Nanobody design against a helix and strand site on a bacterial cytoplasmic protein

The site on this bacterial cytoplasmic protein posed a mixed chemical problem. A helix bearing both positive and negative charges ran beside a strand, with hydrophobic side chains between them, so a binder had to cover a greasy patch while accommodating the polar groups around it. All structures and binding effects described here were predicted by computation, and none was measured in a laboratory.

Target sequence: MNVGVARVSLRLPENMSLKGKRQVLKSITGRVRSRFDVAVAEVDDNDAWQLATIGVCTISNDKRHSNQVLSRVIDFIVNGHFDAEILDYNIEIIDV

Starting nanobody: EVQLVESGGGLVQAGGSLRLSCVASGITLAGTFNAWYRQPPGNERDWVATIILSITQYADSVKGRFTVSRDNAKNTLYLQMNSLEPEDTATYYCWDASADIWGQGTLVTVSS

Folding the sequences together gives this model.
């Protein structure tokens, strides 16, 4: 059994407030949660208006499947017409 | 029709180099999440490298030896493999996350 964990760092270039940041992140996390069988939340960078980190995780018996699911989530975030730019990502598959 | 076609595999001596190519048709690779996986003989298909935009990630076993890149004008994904080891022997597959499709694979055999 494994837990797949993705960490996605974003820049919000048009954002001018913490309220605006929360609205963009709520849109991203909501759309991800509705489309993929994953847990997703904002993690870290809470004080910066133009920076955000999203955590995504999934559980399965197949490390390839977990990697593919998380890869598809990142692809969706980049191409989903959000007011956000990807800065970095990391995927880890953890045996549990 | 959407298709990925790998090429560039072959027999190489340990310490040698190969460059694999993955040509896409029916989709545009620019802006999508692309990956290389490999399947060693008698084993499961394992992740090797990923690229989206200019951001790359590598499996620990290939870091420093392999480089993934994309030529958007040629709609082609590359894997440059240096300092090859017998443990790198596998069929190598490219994958596109947006279309969720695989290529047919190209065989790399590394002899000692």
């Amino acid at each position: 059994m494994n837990v797949g964990v993705a960490r996605v760092s974003l820049r919000l270039p048009e954002n001018m407030s913490l309220k605006g940041k929360r609205q963009v992140l709520k849109s991203i996390t909501g759309r991800v949660r509705s489309r993929f069988d994953v847990a997703v939340a904002e993690v870290d960078d809470n004080d910066a208006w133009q920076l955000a980190t999203i955590g995504v995780c999934t559980i399965s018996n197949d490390k390839r499947h977990s990697n593919q699911v998380l890869s598809r989530v990142i692809d969706f975030i980049v191409n989903g017409h959000f007011d956000a730019e990807i800065l970095d990502y990391n995927i880890e598959i953890i045996d549990v | 029709e959407v298709q990925l076609v790998e090429s560039g595999g072959g027999l190489v001596q340990a310490g040698g180099s190969l460059r694999l190519s993955c040509v896409a048709s029916g989709i545009t690779l620019a802006g999508t999440f692309n990956a290389w996986y490999r399947q060693p003989p008698g084993n499961e298909r394992d992740w090797v490298a990923t690229i989206i935009l200019s951001i790359t990630q590598y499996a620990d076993s290939v870091k420093g030896r392999f480089t993934v890149s994309r030529d958007n004008a040629k709609n082609t994904l590359y894997l440059q493999m240096n300092s090859l080891e017998p443990e790198d022997t596998a069929t190598y597959y490219c994958w596109d996350a947006s279309a969720d499709i695989w290529g047919q694979g190209t065989l790399v055999t590394v002899s000692s």

Residues were numbered sequentially along each chain, without an antibody numbering scheme. The target's helix presented R64, N67, Q68, S71, R72, I74, D75, V78 and N79, and its strand ran from I86 to I91. The nanobody's CDR1 and CDR3 faced the helix, and CDR2 lay along the strand. Every edit was made in the nanobody, and each variant was built on and compared with the incumbent, the best design up to that point.

Variant 1. I55L, in CDR2, was predicted to be strongly advantageous and became the incumbent. Isoleucine had packed against the target's I86 and Y89. Leucine kept both, reached L87 and made a backbone hydrogen bond to Y89. The binder's T50 and Q57 also gained backbone bonds to Y89, with Q57 giving up a side-chain bond. Moving the branch point away from the backbone probably let CDR2 settle against the strand.

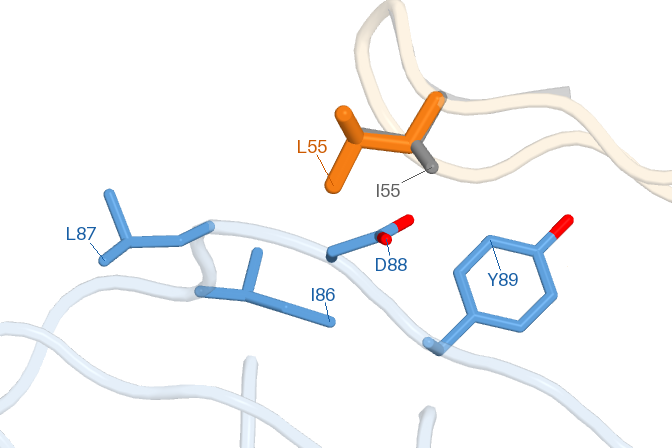
I55L beside target I86, L87, D88 and Y89, with the old side chain gray, the new one orange and target residues blue. In every panel, a dashed line is a polar contact in that particular model; the text counts only contacts that most of the models share.

Variant 2. N34L, in CDR1, was predicted to be severely damaging. Neither side chain touched the target steadily. Elsewhere, the binder's Q57 traded its backbone bond to target Y89 for a side-chain bond and lost its hold on N90 and I91. Any effect was apparently indirect, and the contacts did not reveal its cause.

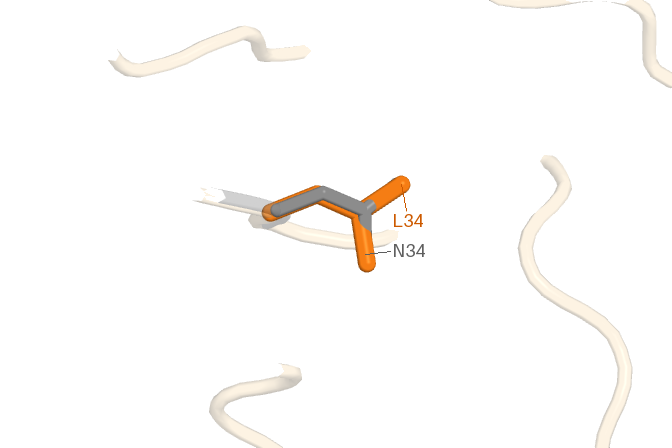
N34L, with the old binder laid onto the new pose and no target residue close enough to draw.

Variant 3. For T32D, also in CDR1, the prediction was heavy damage, and no reliable pose emerged. Threonine had only grazed the target's D75 and N79. Placing a carboxylate near D75 plausibly introduced repulsion, even from the margin of the interface.

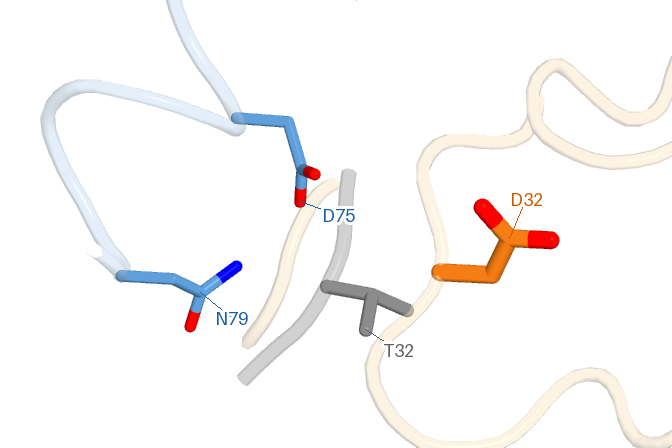
T32D near target D75 and N79.

Variant 4. N34L/S98R/A99S was predicted to be advantageous, and all three edits were carried forward. In CDR3, S98 had hydrogen-bonded to target D75. The longer, positive arginine formed a salt bridge with D75, hydrogen-bonded to N79 and packed against both, while the binder's A97 shifted its contact from D75 to S71. Positions 34 and 99 made no steady contact. Arginine was the likeliest contributor, since N34L alone had fared badly, but it was never tested separately.

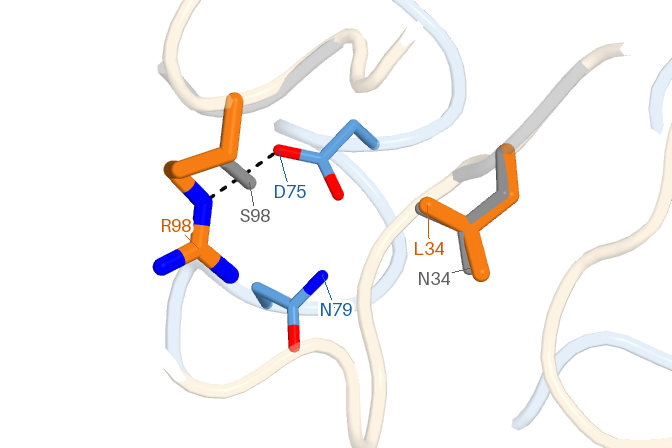
S98R and N34L, with target D75 and N79.

Variant 5. W95H, in CDR3, was predicted to be highly damaging. Tryptophan had lain across Q68, S71 and R72 of the target helix, and with histidine the complex could not be placed with confidence. The smaller, more polar ring probably covered too little of that surface.

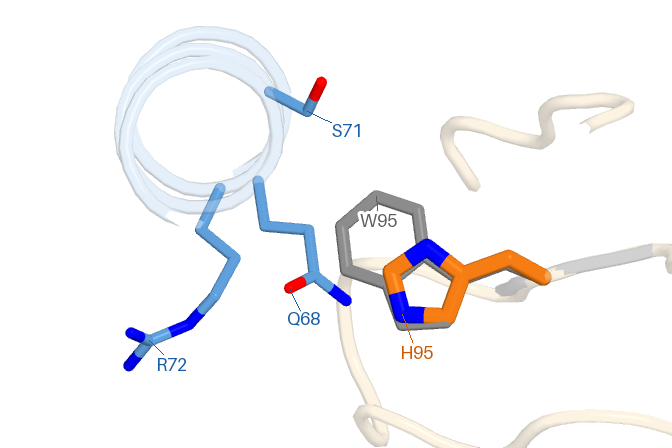
W95H laid onto the earlier design's pose, beside target Q68, S71 and R72.

Variant 6. T32Y/F33T/I52L brought a large predicted loss. In CDR1, F33 had bridged the target's helix and strand, touching S71, I74, D75 and Y89. Threonine kept the backbone bond to D75 and added a side-chain bond, but lost the other three partners. The binder's L52 still packed against V78 and Y89, and its Y32 only brushed D75. Losing the ring was a plausible cause, though the edits were not separated.

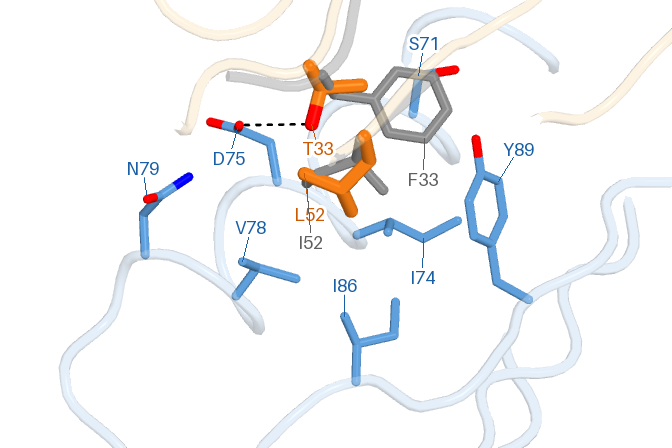
F33T and I52L among target S71, I74, D75, V78 and Y89.

Variant 7. F33L/L55T/Q57L was predicted to be very damaging and gave no dependable pose. It removed the bridging ring, shortened the residue that covered target I86 through Y89, and took away the amide that bonded to the backbone of target I91. Any of these losses could have mattered.

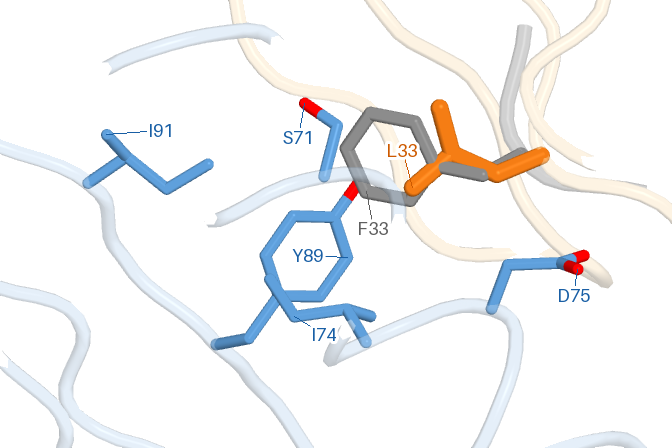
F33L with target S71, I74, D75, Y89 and I91.

Variant 8. Severe damage was predicted for L53F/L55W/R98Y, whose binding mode remained uncertain. The binder's L53 had only skimmed target V78 and I86, whereas L55 had fitted along the strand. Two large rings may have crowded CDR2, and tyrosine at 98 could not preserve the salt bridge to target D75.

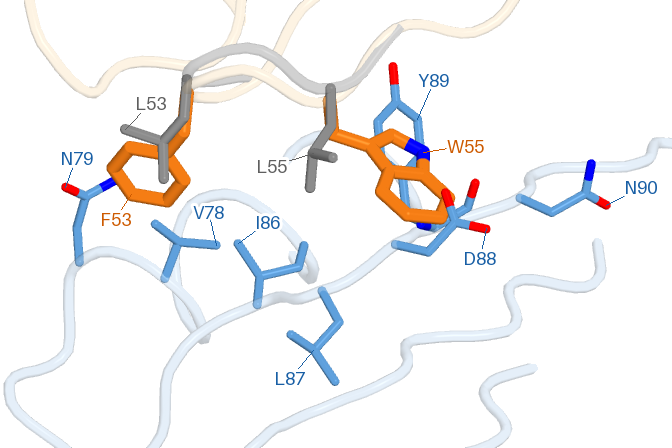
L55W and L53F laid onto the earlier design's pose, near target V78 and I86 through N90.

Variant 9. A97Y, in CDR3, was predicted to be strongly damaging. Alanine's methyl group had sat against the target's S71 and R72, and tyrosine yielded no trustworthy pose. There was probably too little room for a ring so close to the helix.

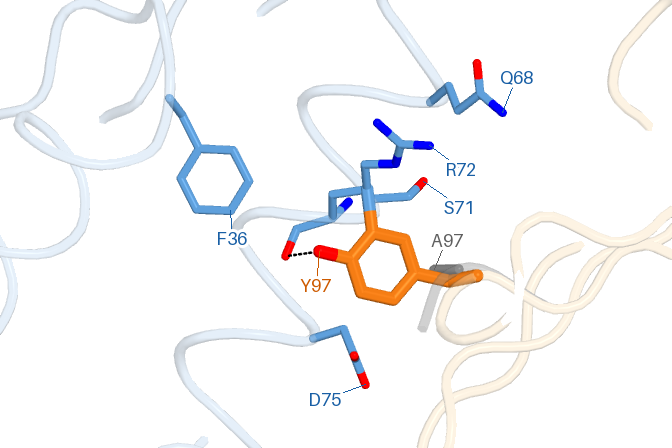
A97Y near target Q68, S71, R72 and D75.

Variant 10. The CDR2 edits I52T/L55F/T56N were together predicted to be highly damaging, leaving the pose unresolved. Threonine put a hydroxyl where isoleucine had met the hydrophobic surface of target V78 and Y89, and phenylalanine replaced the flexible leucine with a rigid ring. Either seemed a likelier cause than the edit at binder T56, which had scarcely touched Y89.

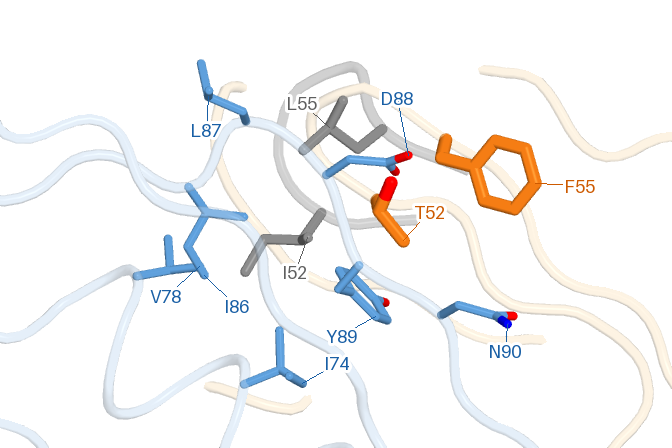
L55F and I52T beside target V78 and I86 through N90.

Variant 11. With I51T/I52S/Q57H, the predicted effect was again very damaging, and no credible pose was found. The binder's I51 had been peripheral to target Y89. Serine at 52 probably left V78 and Y89 poorly covered, and histidine may have been unable to reproduce glutamine's bond to the I91 backbone.

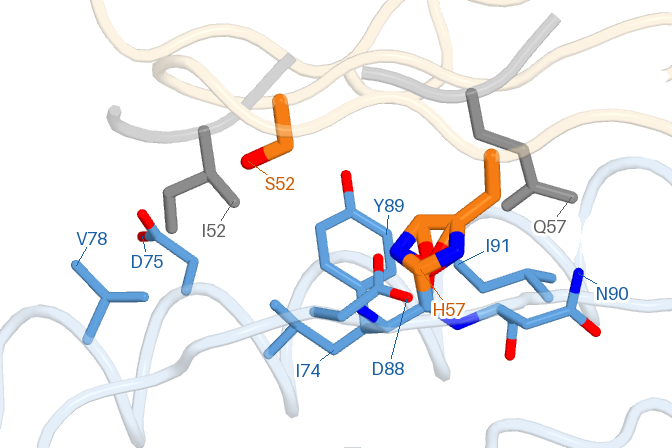
Q57H and I52S with target V78, Y89, N90 and I91.

Variant 12. T50M/Q57K/R98K was predicted to be severely damaging. In CDR2, T50 had packed against target Y89 and bonded to it through both backbone and side chain, whereas methionine touched only I91. The binder's K57 gained a salt bridge to D88 but left N90 and I91, and K98 hardly reached R72 or D75. The new ion pair apparently could not repay these losses, and lysine did not reproduce arginine's contacts despite sharing its charge.

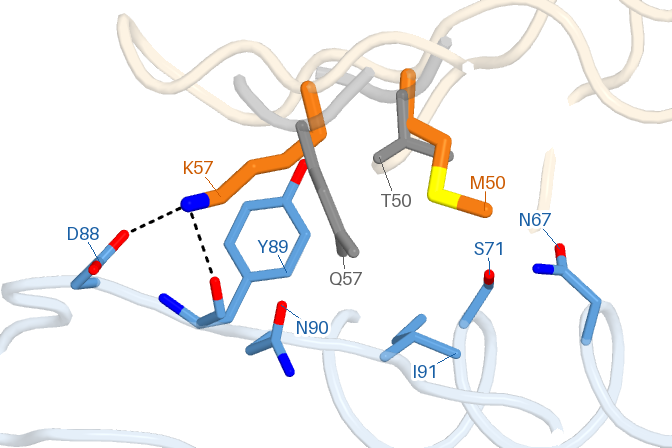
Q57K and T50M near target D88, Y89, N90 and I91.

Variant 13. On its own, T50F was predicted to be highly damaging and produced no convincing pose. Phenylalanine removed the hydroxyl that had bonded to target Y89 and added considerable bulk. Together with the methionine variant, this suggested a need for a small polar side chain.

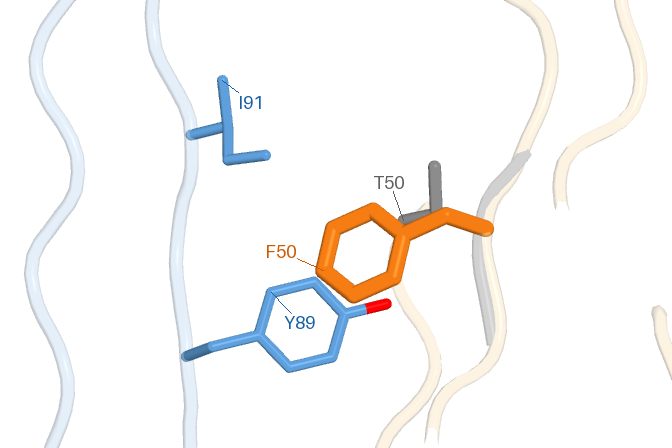
T50F laid onto the earlier design's pose, beside target Y89 and I91.

Variant 14. I52V was predicted to be tolerated, with no clear change, so the incumbent stayed. Valine packed against target V78 and Y89 as isoleucine had. A branched hydrophobic residue one carbon shorter appeared sufficient.

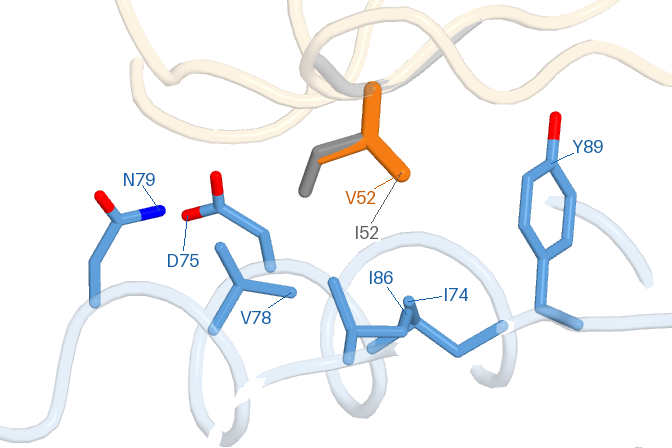
I52V with target I74, V78, I86 and Y89.

Variant 15. T32R was predicted to be advantageous and joined the incumbent. Threonine had grazed target D75 and N79, and arginine only grazed D75, without a salt bridge, so direct contacts did not explain the gain. Longer-range attraction to D75 would fit both this result and the damage from aspartate here.

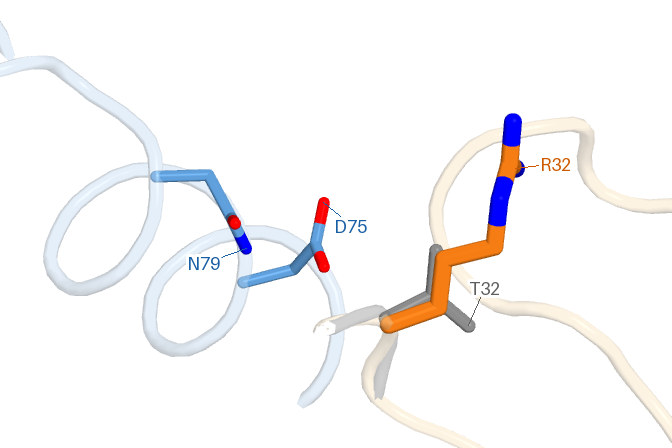
T32R near target D75 and N79.

Variant 16. The CDR1 edit G31N was predicted to be tolerated, about level with the incumbent, and was not kept. Both residues bonded to target N79 through their backbone, which probably explained why adding a side chain mattered little.

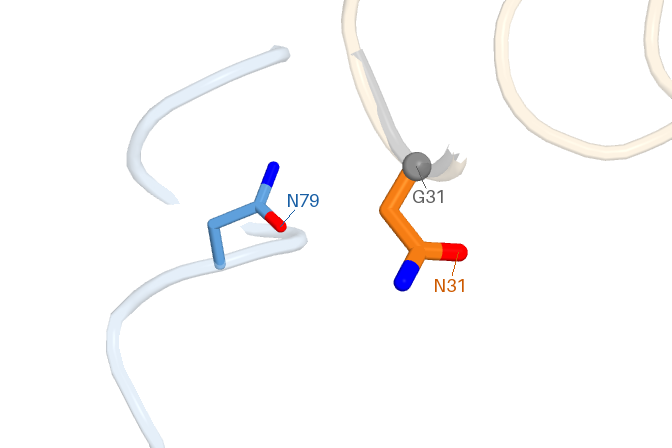
G31N beside target N79.

Variant 17. A large, damaging effect was predicted for F33L/I52L/L53K. The binder's L33 retained target S71, I74 and D75 but no longer reached Y89, and T50 lost every contact with that tyrosine. L52 kept its predecessor's partners and K53 packed against V78. The weakened grip on Y89 offered a likely explanation, although no single edit could be blamed.

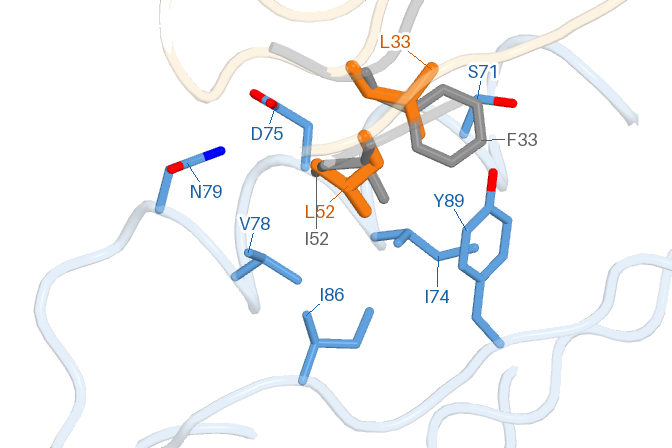
F33L and I52L among target S71, I74, D75, V78 and Y89.

The best design overall was variant 15, carrying T32R/N34L/I55L/S98R/A99S. It had a confidently modelled interface and was predicted to be far better than the starting nanobody.

Final nanobody: EVQLVESGGGLVQAGGSLRLSCVASGITLAGRFLAWYRQPPGNERDWVATIILSLTQYADSVKGRFTVSRDNAKNTLYLQMNSLEPEDTATYYCWDARSDIWGQGTLVTVSS

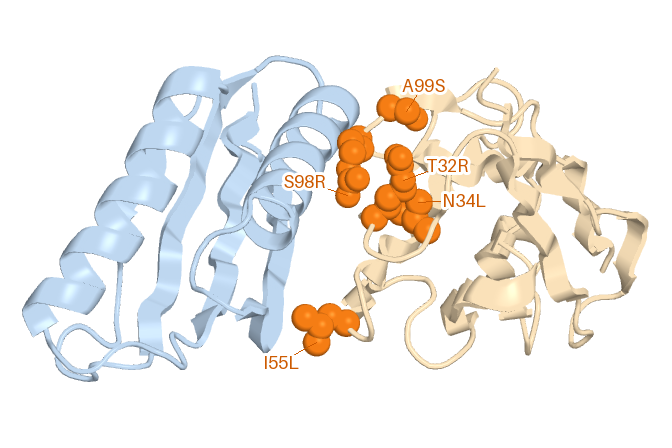
The whole final complex, with the target pale blue, the binder pale orange and side chains that differ from the start as orange spheres.

The predictions favored a binder that enclosed target Y89 while engaging D75. Along the strand, that meant a small hydrogen-bonding threonine at binder position 50, isoleucine or valine at 52, leucine at 55 and glutamine at 57. Against the helix, they favored phenylalanine at 33 reaching across to Y89, a broad tryptophan at 95, a small alanine at 97 and arginine at 98 pairing with D75 and N79. Arginine also helped at 32, while position 31 accepted glycine or asparagine. Support for the choices at 33, 57 and 98 came only from combined edits.

The predictions argued against an acid at binder position 32, rings at 50 or 97 and a smaller ring at 95. Less directly, they disfavored polar residues at 52, aromatics at 55 and any combination that loosened the hold on target Y89.